# Interface mutations in a minibinder designed against a DinB family protein

An arginine marked the binding site on the target, a DinB family protein from Planctomycetota. It lay on a strand where a binder could reach both its backbone and its charged side chain.

Target sequence: MDLLDRLLAHDAWTTRQLLEICATLPDEQLNHEFEIGHHTLRATLHHIIGNMEIWSALMAGDPIERQTYQAINGMRERLSVAEKRLQSIAVKVQATNGWDDIWIDHLDDPPREKTFGTALAHIVTHSMHHRAQVLYMLRLSGVQPLPEGDVFSWENNIK

Starting minibinder, 63 residues: QVYSLTPQEIVAAAKEIAAEDGDEELMEELAFGGSSSPGRRVLYDRIVDDDEFFERLARKAAR

The predicted pose of the binder on its target:
Amino acid sequence: MDLLDRLLAHDAWTTRQLLEICATLPDEQLNHEFEIGHHTLRATLHHIIGNMEIWSALMAGDPIERQTYQAINGMRERLSVAEKRLQSIAVKVQATNGWDDIWIDHLDDPPREKTFGTALAHIVTHSMHHRAQVLYMLRLSGVQPLPEGDVFSWENNIK
Amino acid sequence: QVYSLTPQEIVAAAKEIAAEDGDEELMEELAFGGSSSPGRRVLYDRIVDDDEFFERLARKAAR
Repeated sequence: MDLLDRLLAHDAWTTRQLLEICATLPDEQLNHEFEIGHHTLRATLHHIIGNMEIWSALMAGDPIERQTYQAINGMRERLSVAEKRLQSIAVKVQATNGWDDIWIDHLDDPPREKTFGTALAHIVTHSMHHRAQVLYMLRLSGVQPLPEGDVFSWENNIK
Repeated sequence: QVYSLTPQEIVAAAKEIAAEDGDEELMEELAFGGSSSPGRRVLYDRIVDDDEFFERLARKAAR
């Protein structure tokens, strides 16, 4: 297990923890507006997973496939699929030491060259940034207990 | 209701929508030639965050 394997496994695991907490909340609370991030718990979780989905599709050279629903149950399935896709990309990149290998981002016009290493790092750091916002919204809502969400907690869970 | 669009289809459809709506922020991001976008942040955020916008993209691409 290398560094990226740890980061991607932690990423999906801790996002799933937050989804499961939010799955216990009524829609009114999921849609409560805060003056941070993407304003609601639901929209912020949707944004985290959507970022995983779009960047994994772009790196793979695949069409962007999108379900248009933000139901928590739908997000569980989306997260599972995105996790597996990112793991598959990571395995291929690791096998060739291809972190600096170029792929073409056709959402840019003109298209721009990007590396797999930077895109994979972006996904992980973006998710962590927004999970901090989700944790803050949950704290403001009085939800407890809340997970630490750190990588050591992930490592202890798999032992 | 799964939609599937290539990045090129998304860019083309987004240009049509921006023109129809008079959406200056999106039109500026989608500017042509010589444009050095520091990423398609507005477009990326909309296709990630705005389900209705993505459905419009899909309808444009299907015609």

All structures and effects on binding were computed from predicted complexes, and none was measured.

In the starting model, the binder's strand paired with that arginine, target R66, and with target I64. Binder helix 1 lay against target L58, H106 and L107, while helix 3 covered the target's helical face around H47, I54 and W55. A binder loop reached target D108 and D109, and helix 4 met target R66 and T68. All mutations were made in the binder, and each trial was compared with the parent, the best design up to that point.

## Trial 1. T6S/R40V/D49L/F54Y

In the binder's loops, T6 grazed target P63, and R40 hydrogen-bonded to the target backbone at L107 and D109. D49 in helix 3 bonded to target H47, and F54 in helix 4 rested on target I64 and R66.

The result was a predicted loss. S6 changed little, but V40 let go of the target. L49 lay against target H38 and H47 without a hydrogen bond, and Y54 bonded to the backbone of target I64. The missing polar contacts at positions 40 and 49 probably mattered, although neither was tested alone here.

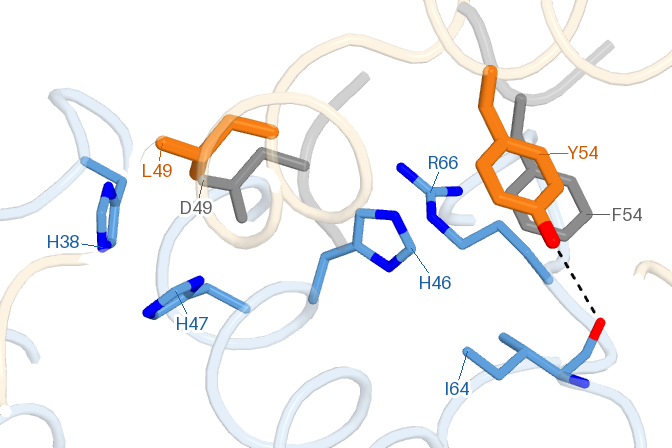
D49L/F54Y near target H38, H47, I64 and R66, with old side chains in gray, new ones in orange and target residues in blue. These views use one predicted model apiece and draw its polar contacts as dashes; the description keeps to bonds found in a majority of the models.

## Trial 2. E29D/R40P/Y44P/V48N

E29 in helix 2 had no lasting partner, whereas R40 held the target's acidic loop. In helix 3, Y44 covered target I54 and W55, and V48 sat against target H47, G50 and I54.

A large predicted loss followed, and the binder could not be placed reliably. Proline at 44 removed an aromatic ring and may have disrupted the helix, but its effect could not be separated from the others.

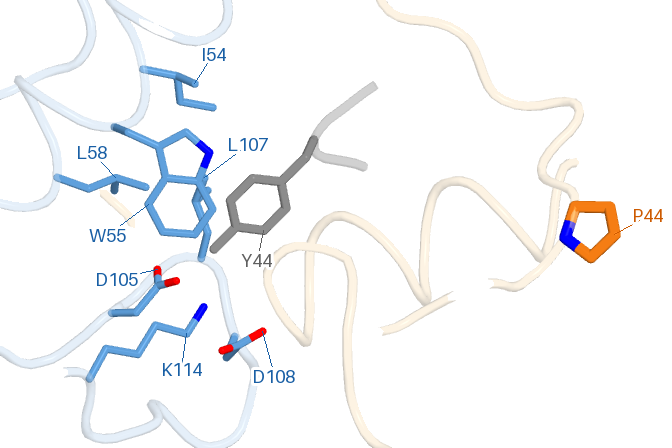
Y44P, overlaid on the parent's pose, near target I54, W55 and L107.

## Trial 3. P7L/K15N/E55Y

In helix 1, P7 nestled against target L58, H106 and L107, and K15 formed a salt bridge with target D109. E55 in helix 4 touched target T68.

These mutations brought a predicted loss. The salt bridge disappeared, Y55 only brushed target T68, and binder L7, I10 and V11 all lacked the earlier contact with target L107. The bulkier leucine, now touching target I64, may have displaced helix 1.

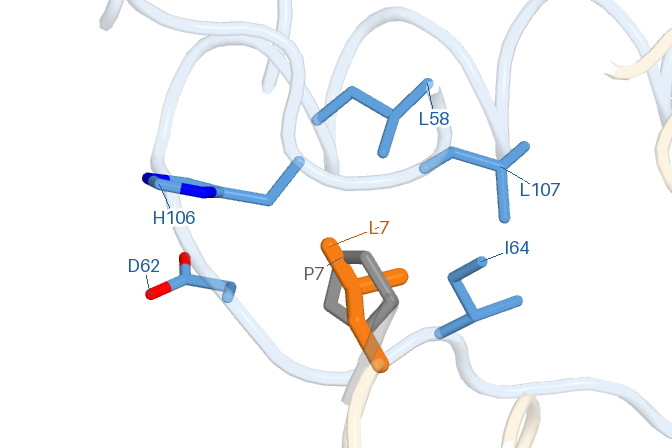
P7L among target L58, I64, H106 and L107.

## Trial 4. L5F/R40I/D49T/E55G

Strand residue L5 paired through its backbone with target I64. R40, D49 and E55 met the target's acidic loop, H47 and T68, respectively.

The predicted loss was large. F5 preserved the strand pairing, but I40 and G55 made no stable contact, and T49 only skimmed the target's histidines. As in trial 1, the removal of hydrogen bonds at 40 and 49 was a plausible cause.

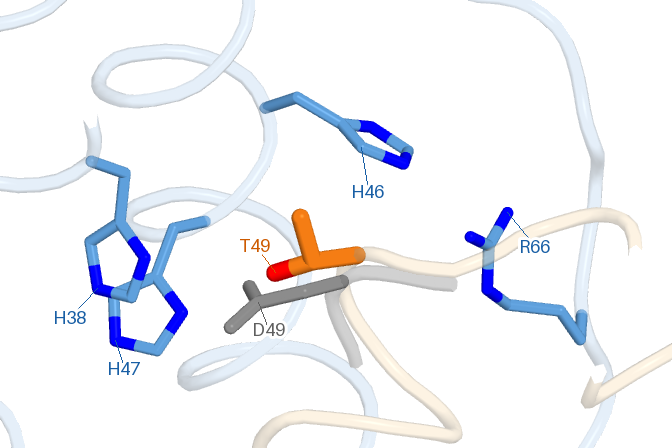
D49T beside target H38, H46, H47 and R66.

## Trial 5. Y3V/S37R/D51P

Y3 in the strand paired with target R66 and leaned on target T68, while loop residue S37 had no steady partner. D51 in helix 4 hydrogen-bonded to target H46 and formed a salt bridge with target R66.

Predicted binding was essentially unchanged, and the parent was retained. V3 kept the backbone pairing but left target T68, R37 found no partner, and P51 rested on target T68 without the aspartate's polar contacts. The mutations were either individually mild or offset one another.

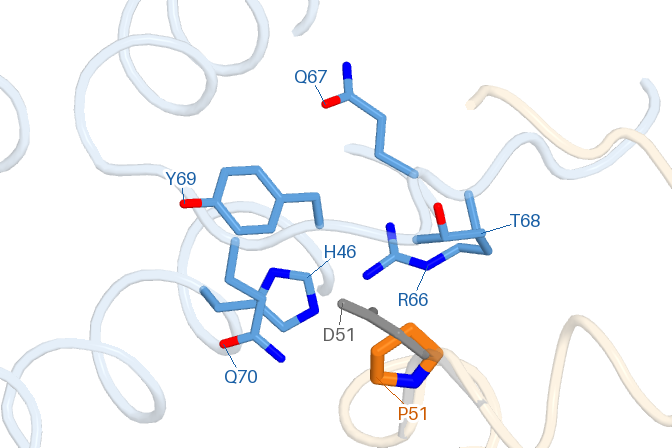
D51P near target H46, R66 and T68.

## Trial 6. V48I/D51G/F54L/E55N

V48 lay on the target's helical face, with its backbone bonded to target H46 and R66. In helix 4, D51 engaged the same residues, F54 touched target I64 and R66, and E55 met target T68.

The prediction was neutral, so nothing was carried forward. I48 reproduced the valine's contacts, L54 kept only target R66, and G51 and N55 largely disengaged. The original helix 4 contacts, including the salt bridge, therefore seemed dispensable in this combination.

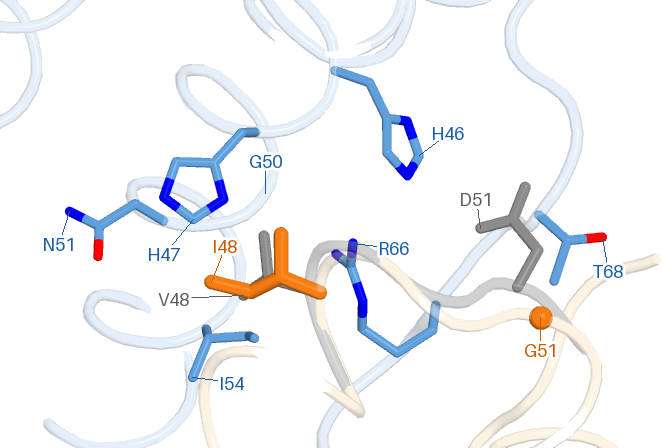
V48I/D51G with target H46, H47, I54, R66 and T68.

## Trial 7. D51P

D51, the helix 4 partner of target H46, R66 and T68, was now mutated alone.

This produced a predicted gain, and the variant became the parent. P51 retained only the contact with target T68, so the contacts did not explain the improvement. Proline often suits the start of a helix and may have steadied the backbone here. By implication, Y3V, S37R or both had cancelled its benefit in trial 5.

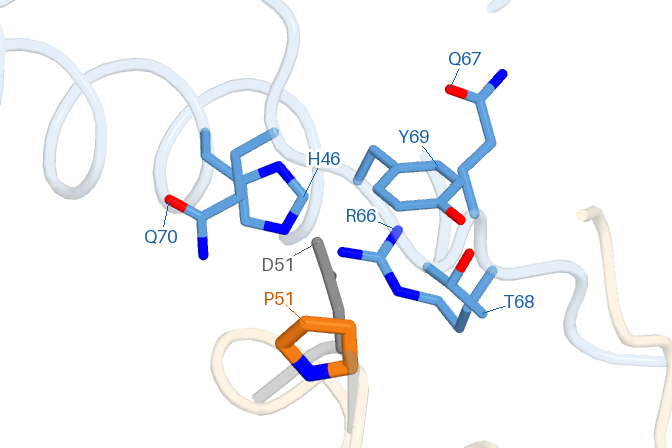
D51P beside target H46, R66, T68 and Q70.

## Trial 8. E55D

In the new parent, E55 of helix 4 only grazed target T68. The mutation shortened it while preserving its charge.

A loss was predicted. D55 had no lasting contact, although binder R40 gained packing against target D108 and binder I47 against target R66. These small changes offered no clear explanation.

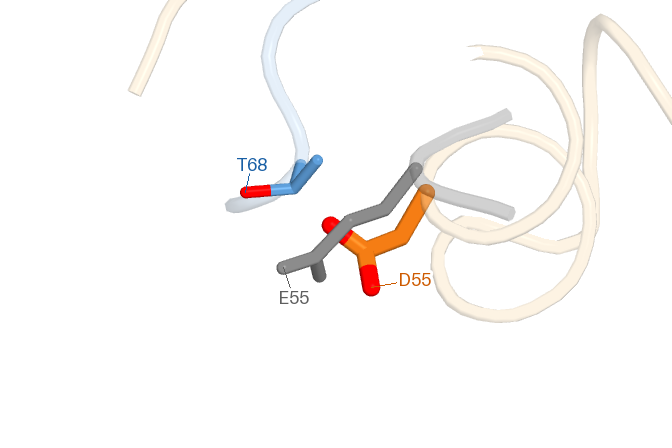
E55D and target T68.

## Trial 9. V11S/S35T/S36L/D49L

V11 in helix 1 touched target L107 and D109, and loop residues S35 and S36 brushed target R112. In this parent, D49 hydrogen-bonded to target H38 and H47.

The variant suffered a large predicted loss. T35 gained contact with target P110 and a backbone bond to target R112, while L36 remained peripheral. However, S11 left target L107, and L49 again met the histidines without bonding to them. Placing a polar group by a leucine and a nonpolar group by histidines probably mismatched both surfaces.

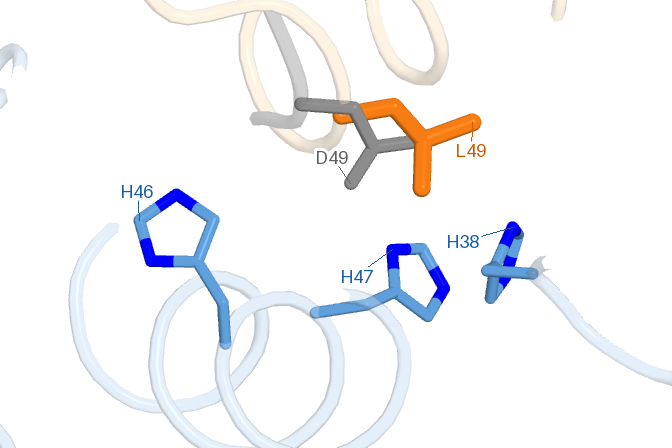
D49L beside target H38, H46 and H47.

## Trial 10. K15L

This trial replaced only K15, the helix 1 residue that formed a salt bridge with target D109.

The outcome was a predicted loss. L15 made no stable contact, which suggested that the charge pair was useful in this parent and that leucine offered the acidic loop nothing in its place.

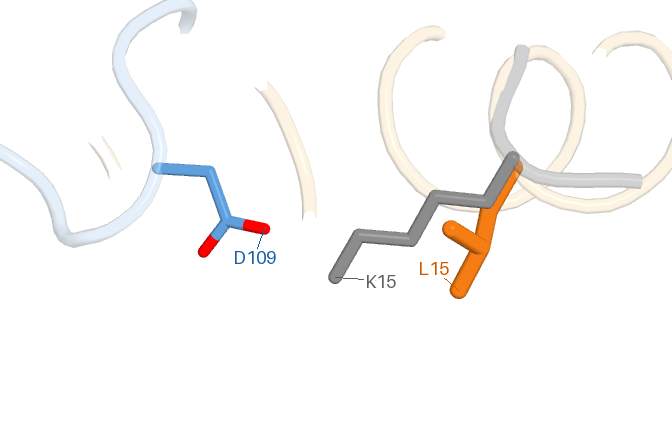
K15L and target D109.

## Trial 11. V2T/S35R/V48N

Strand residue V2 touched target Q67, and S35 grazed target R112. V48 presented a nonpolar side chain to target H47, G50 and I54.

Together the mutations gave a predicted gain, and all were carried forward. T2 and R35 made only glancing contacts. N48 kept the backbone bonds and the packing against target G50 and I54, while adding hydrogen bonds to target H47 and R66. Nearby, binder Y44 exchanged its bonds to target N51 and W55 for bonding to target D105.

The asparagine amide, which both donates and accepts hydrogen bonds, was the likeliest contributor, though it was not isolated. In trial 2, the accompanying prolines may have masked its value.

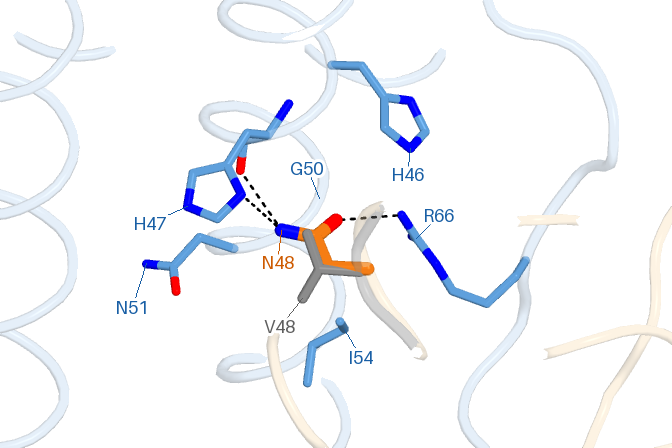
V48N among target H46, H47, G50, I54 and R66.

## Trial 12. L5H/P7D/R35G/F54L

L5 paired with target I64, P7 occupied the patch at target L58, H106 and L107, and F54 covered target I64 and R66. R35 lay at the fringe, near target R112.

The predicted loss was severe, leaving no dependable binding pose. A charged aspartate would have been poorly suited to that largely nonpolar patch, although L5H or the other mutations could have contributed.

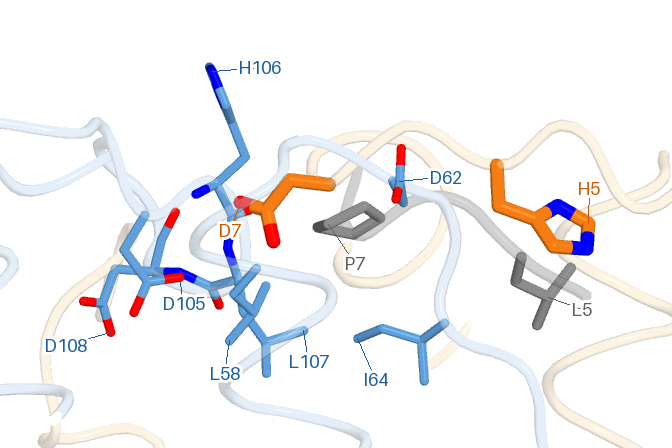
L5H/P7D, overlaid on the parent's pose, near target L58, I64, H106 and L107.

## Trial 13. K15T/R35A/P38I/Y44F

K15 paired with target D109, while in the loop R35 brushed target R112 and P38 touched target W55. Y44 lay against target W55, L58 and L107 and bonded to target D105.

A predicted gain made this variant the parent. T15 and A35 had no steady partners, and F44 settled on target I54 and W55. I38 kept the tryptophan contact and bonded through its backbone to target K114. The binder loop also gained backbone bonds from G34 to target D108 and from S36 and S37 to target R112.

A better seated loop and a wholly nonpolar ring may have outweighed the missing salt bridge, but no single mutation could be credited.

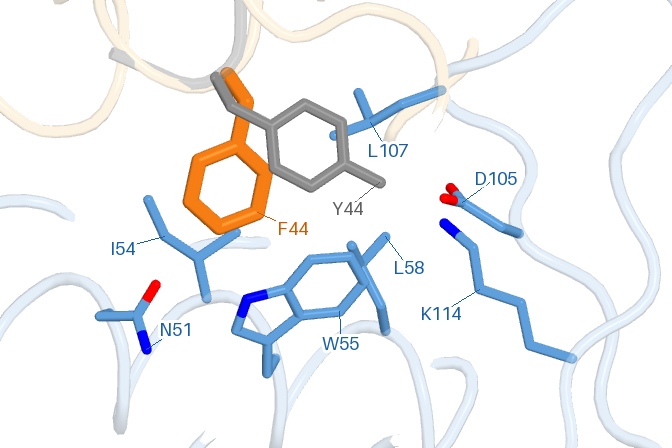
Y44F among target I54, W55, L58, D105 and L107.

## Trial 14. R40E

Loop residue R40 bonded to the backbone of target L107, touched target D109 and formed a salt bridge with target D108. The mutation reversed its charge.

The reversal led to a predicted loss. E40 bonded instead to target H122 and H126, and the binder loop lost contacts at G34, S36 and I38. Repulsion from the target's aspartates probably helped to unseat it, in keeping with the losses in earlier trials that removed this arginine.

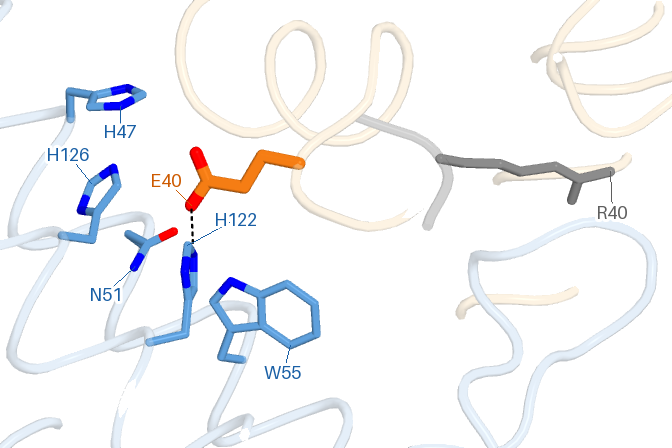
R40E, with the parent overlaid on the variant's pose, near target W55, H122 and H126.

## Trial 15. I10V/R40E/D45N/N48V

I10 in helix 1 spanned target I64 and L107, and R40 held the acidic loop. In helix 3, D45 grazed target H47, and the N48 side chain bonded to target H47 and R66.

Here the predicted loss was large. V10 no longer reached target I64, E40 had no stable partner, N45 remained marginal, and V48 lacked the amide's hydrogen bonds. Because R40E alone had cost less, the contacts removed at 10 and 48 probably added to the damage.

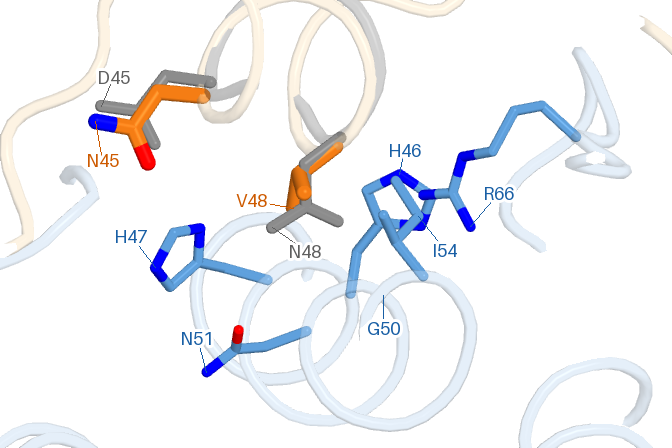
D45N/N48V near target H46, H47, I54 and R66.

## Trial 16. L5R/L43F/D45P/I47Q

L5 paired with the target strand. In helix 3, L43 and D45 lightly touched target L107 and H47, respectively, while I47 rested on target I54 and bonded through its backbone to target R66.

The combination caused a large predicted loss, and no reliable pose emerged. Proline may have distorted helix 3, and polar residues at 5 and 47 may have weakened hydrophobic packing, but the individual effects remained unresolved.

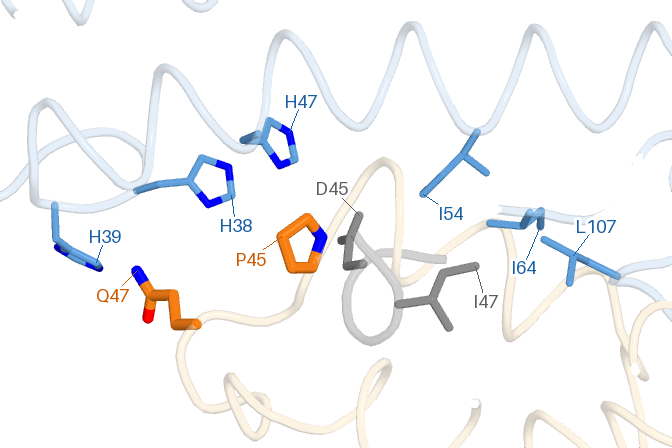
D45P/I47Q, overlaid on the parent's pose, near target H47, I54, I64 and L107.

## Trial 17. Y3E

Strand residue Y3 paired through its backbone with target R66 and lay against target T68.

This single mutation was enough for a large predicted loss. E3 preserved the pairing but lost the packing, and binder Q1 lost its hydrogen bonds to target T68. The ring probably helped to hold the binder's N-terminus in place, consistent with the possible cost of valine in trial 5.

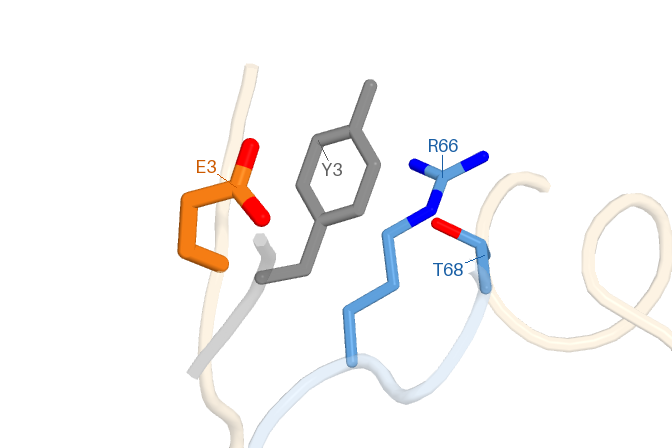
Y3E beside target R66 and T68.

## The final design and the preferences of the site

The best design came from trial 13 and carried V2T/K15T/S35A/P38I/Y44F/V48N/D51P relative to the start. It showed a large predicted gain over the starting design, with a confidently modelled interface.

Final sequence: QTYSLTPQEIVAAATEIAAEDGDEELMEELAFGGASSIGRRVLFDRINDDPEFFERLARKAAR

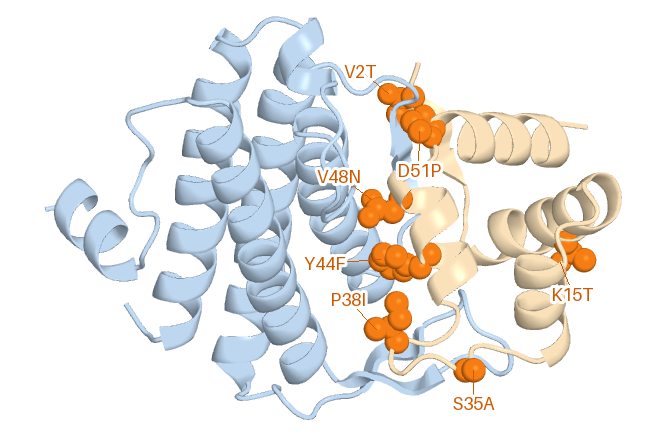
The final complex, with the target in pale blue, the binder in pale orange and side chains that differ from the start as orange spheres.

The predictions favored a binder strand paired with target I64 and R66 through positions 5 and 3, with tyrosine at 3. They also favored nonpolar residues at 7, 10 and 11 around target L107, and phenylalanine at 44 with isoleucine at 47 over the target's I54 and W55 surface. Beside the target's histidines, the preferred residues were asparagine at 48 and aspartate at 49, followed by proline at 51. The acidic loop was best met by arginine at 40, supported by backbone bonds from binder residues 34 to 38.

Single mutations argued against glutamate at 3 or 40, aspartate at 55 and leucine at 15, although the salt bridge at 15 was absent from the best design. With less certainty, because the mutations came in groups, the predictions also disfavored proline at 44 or 45, leucine or threonine at 49, and polar side chains at 5, 7, 11 or 47.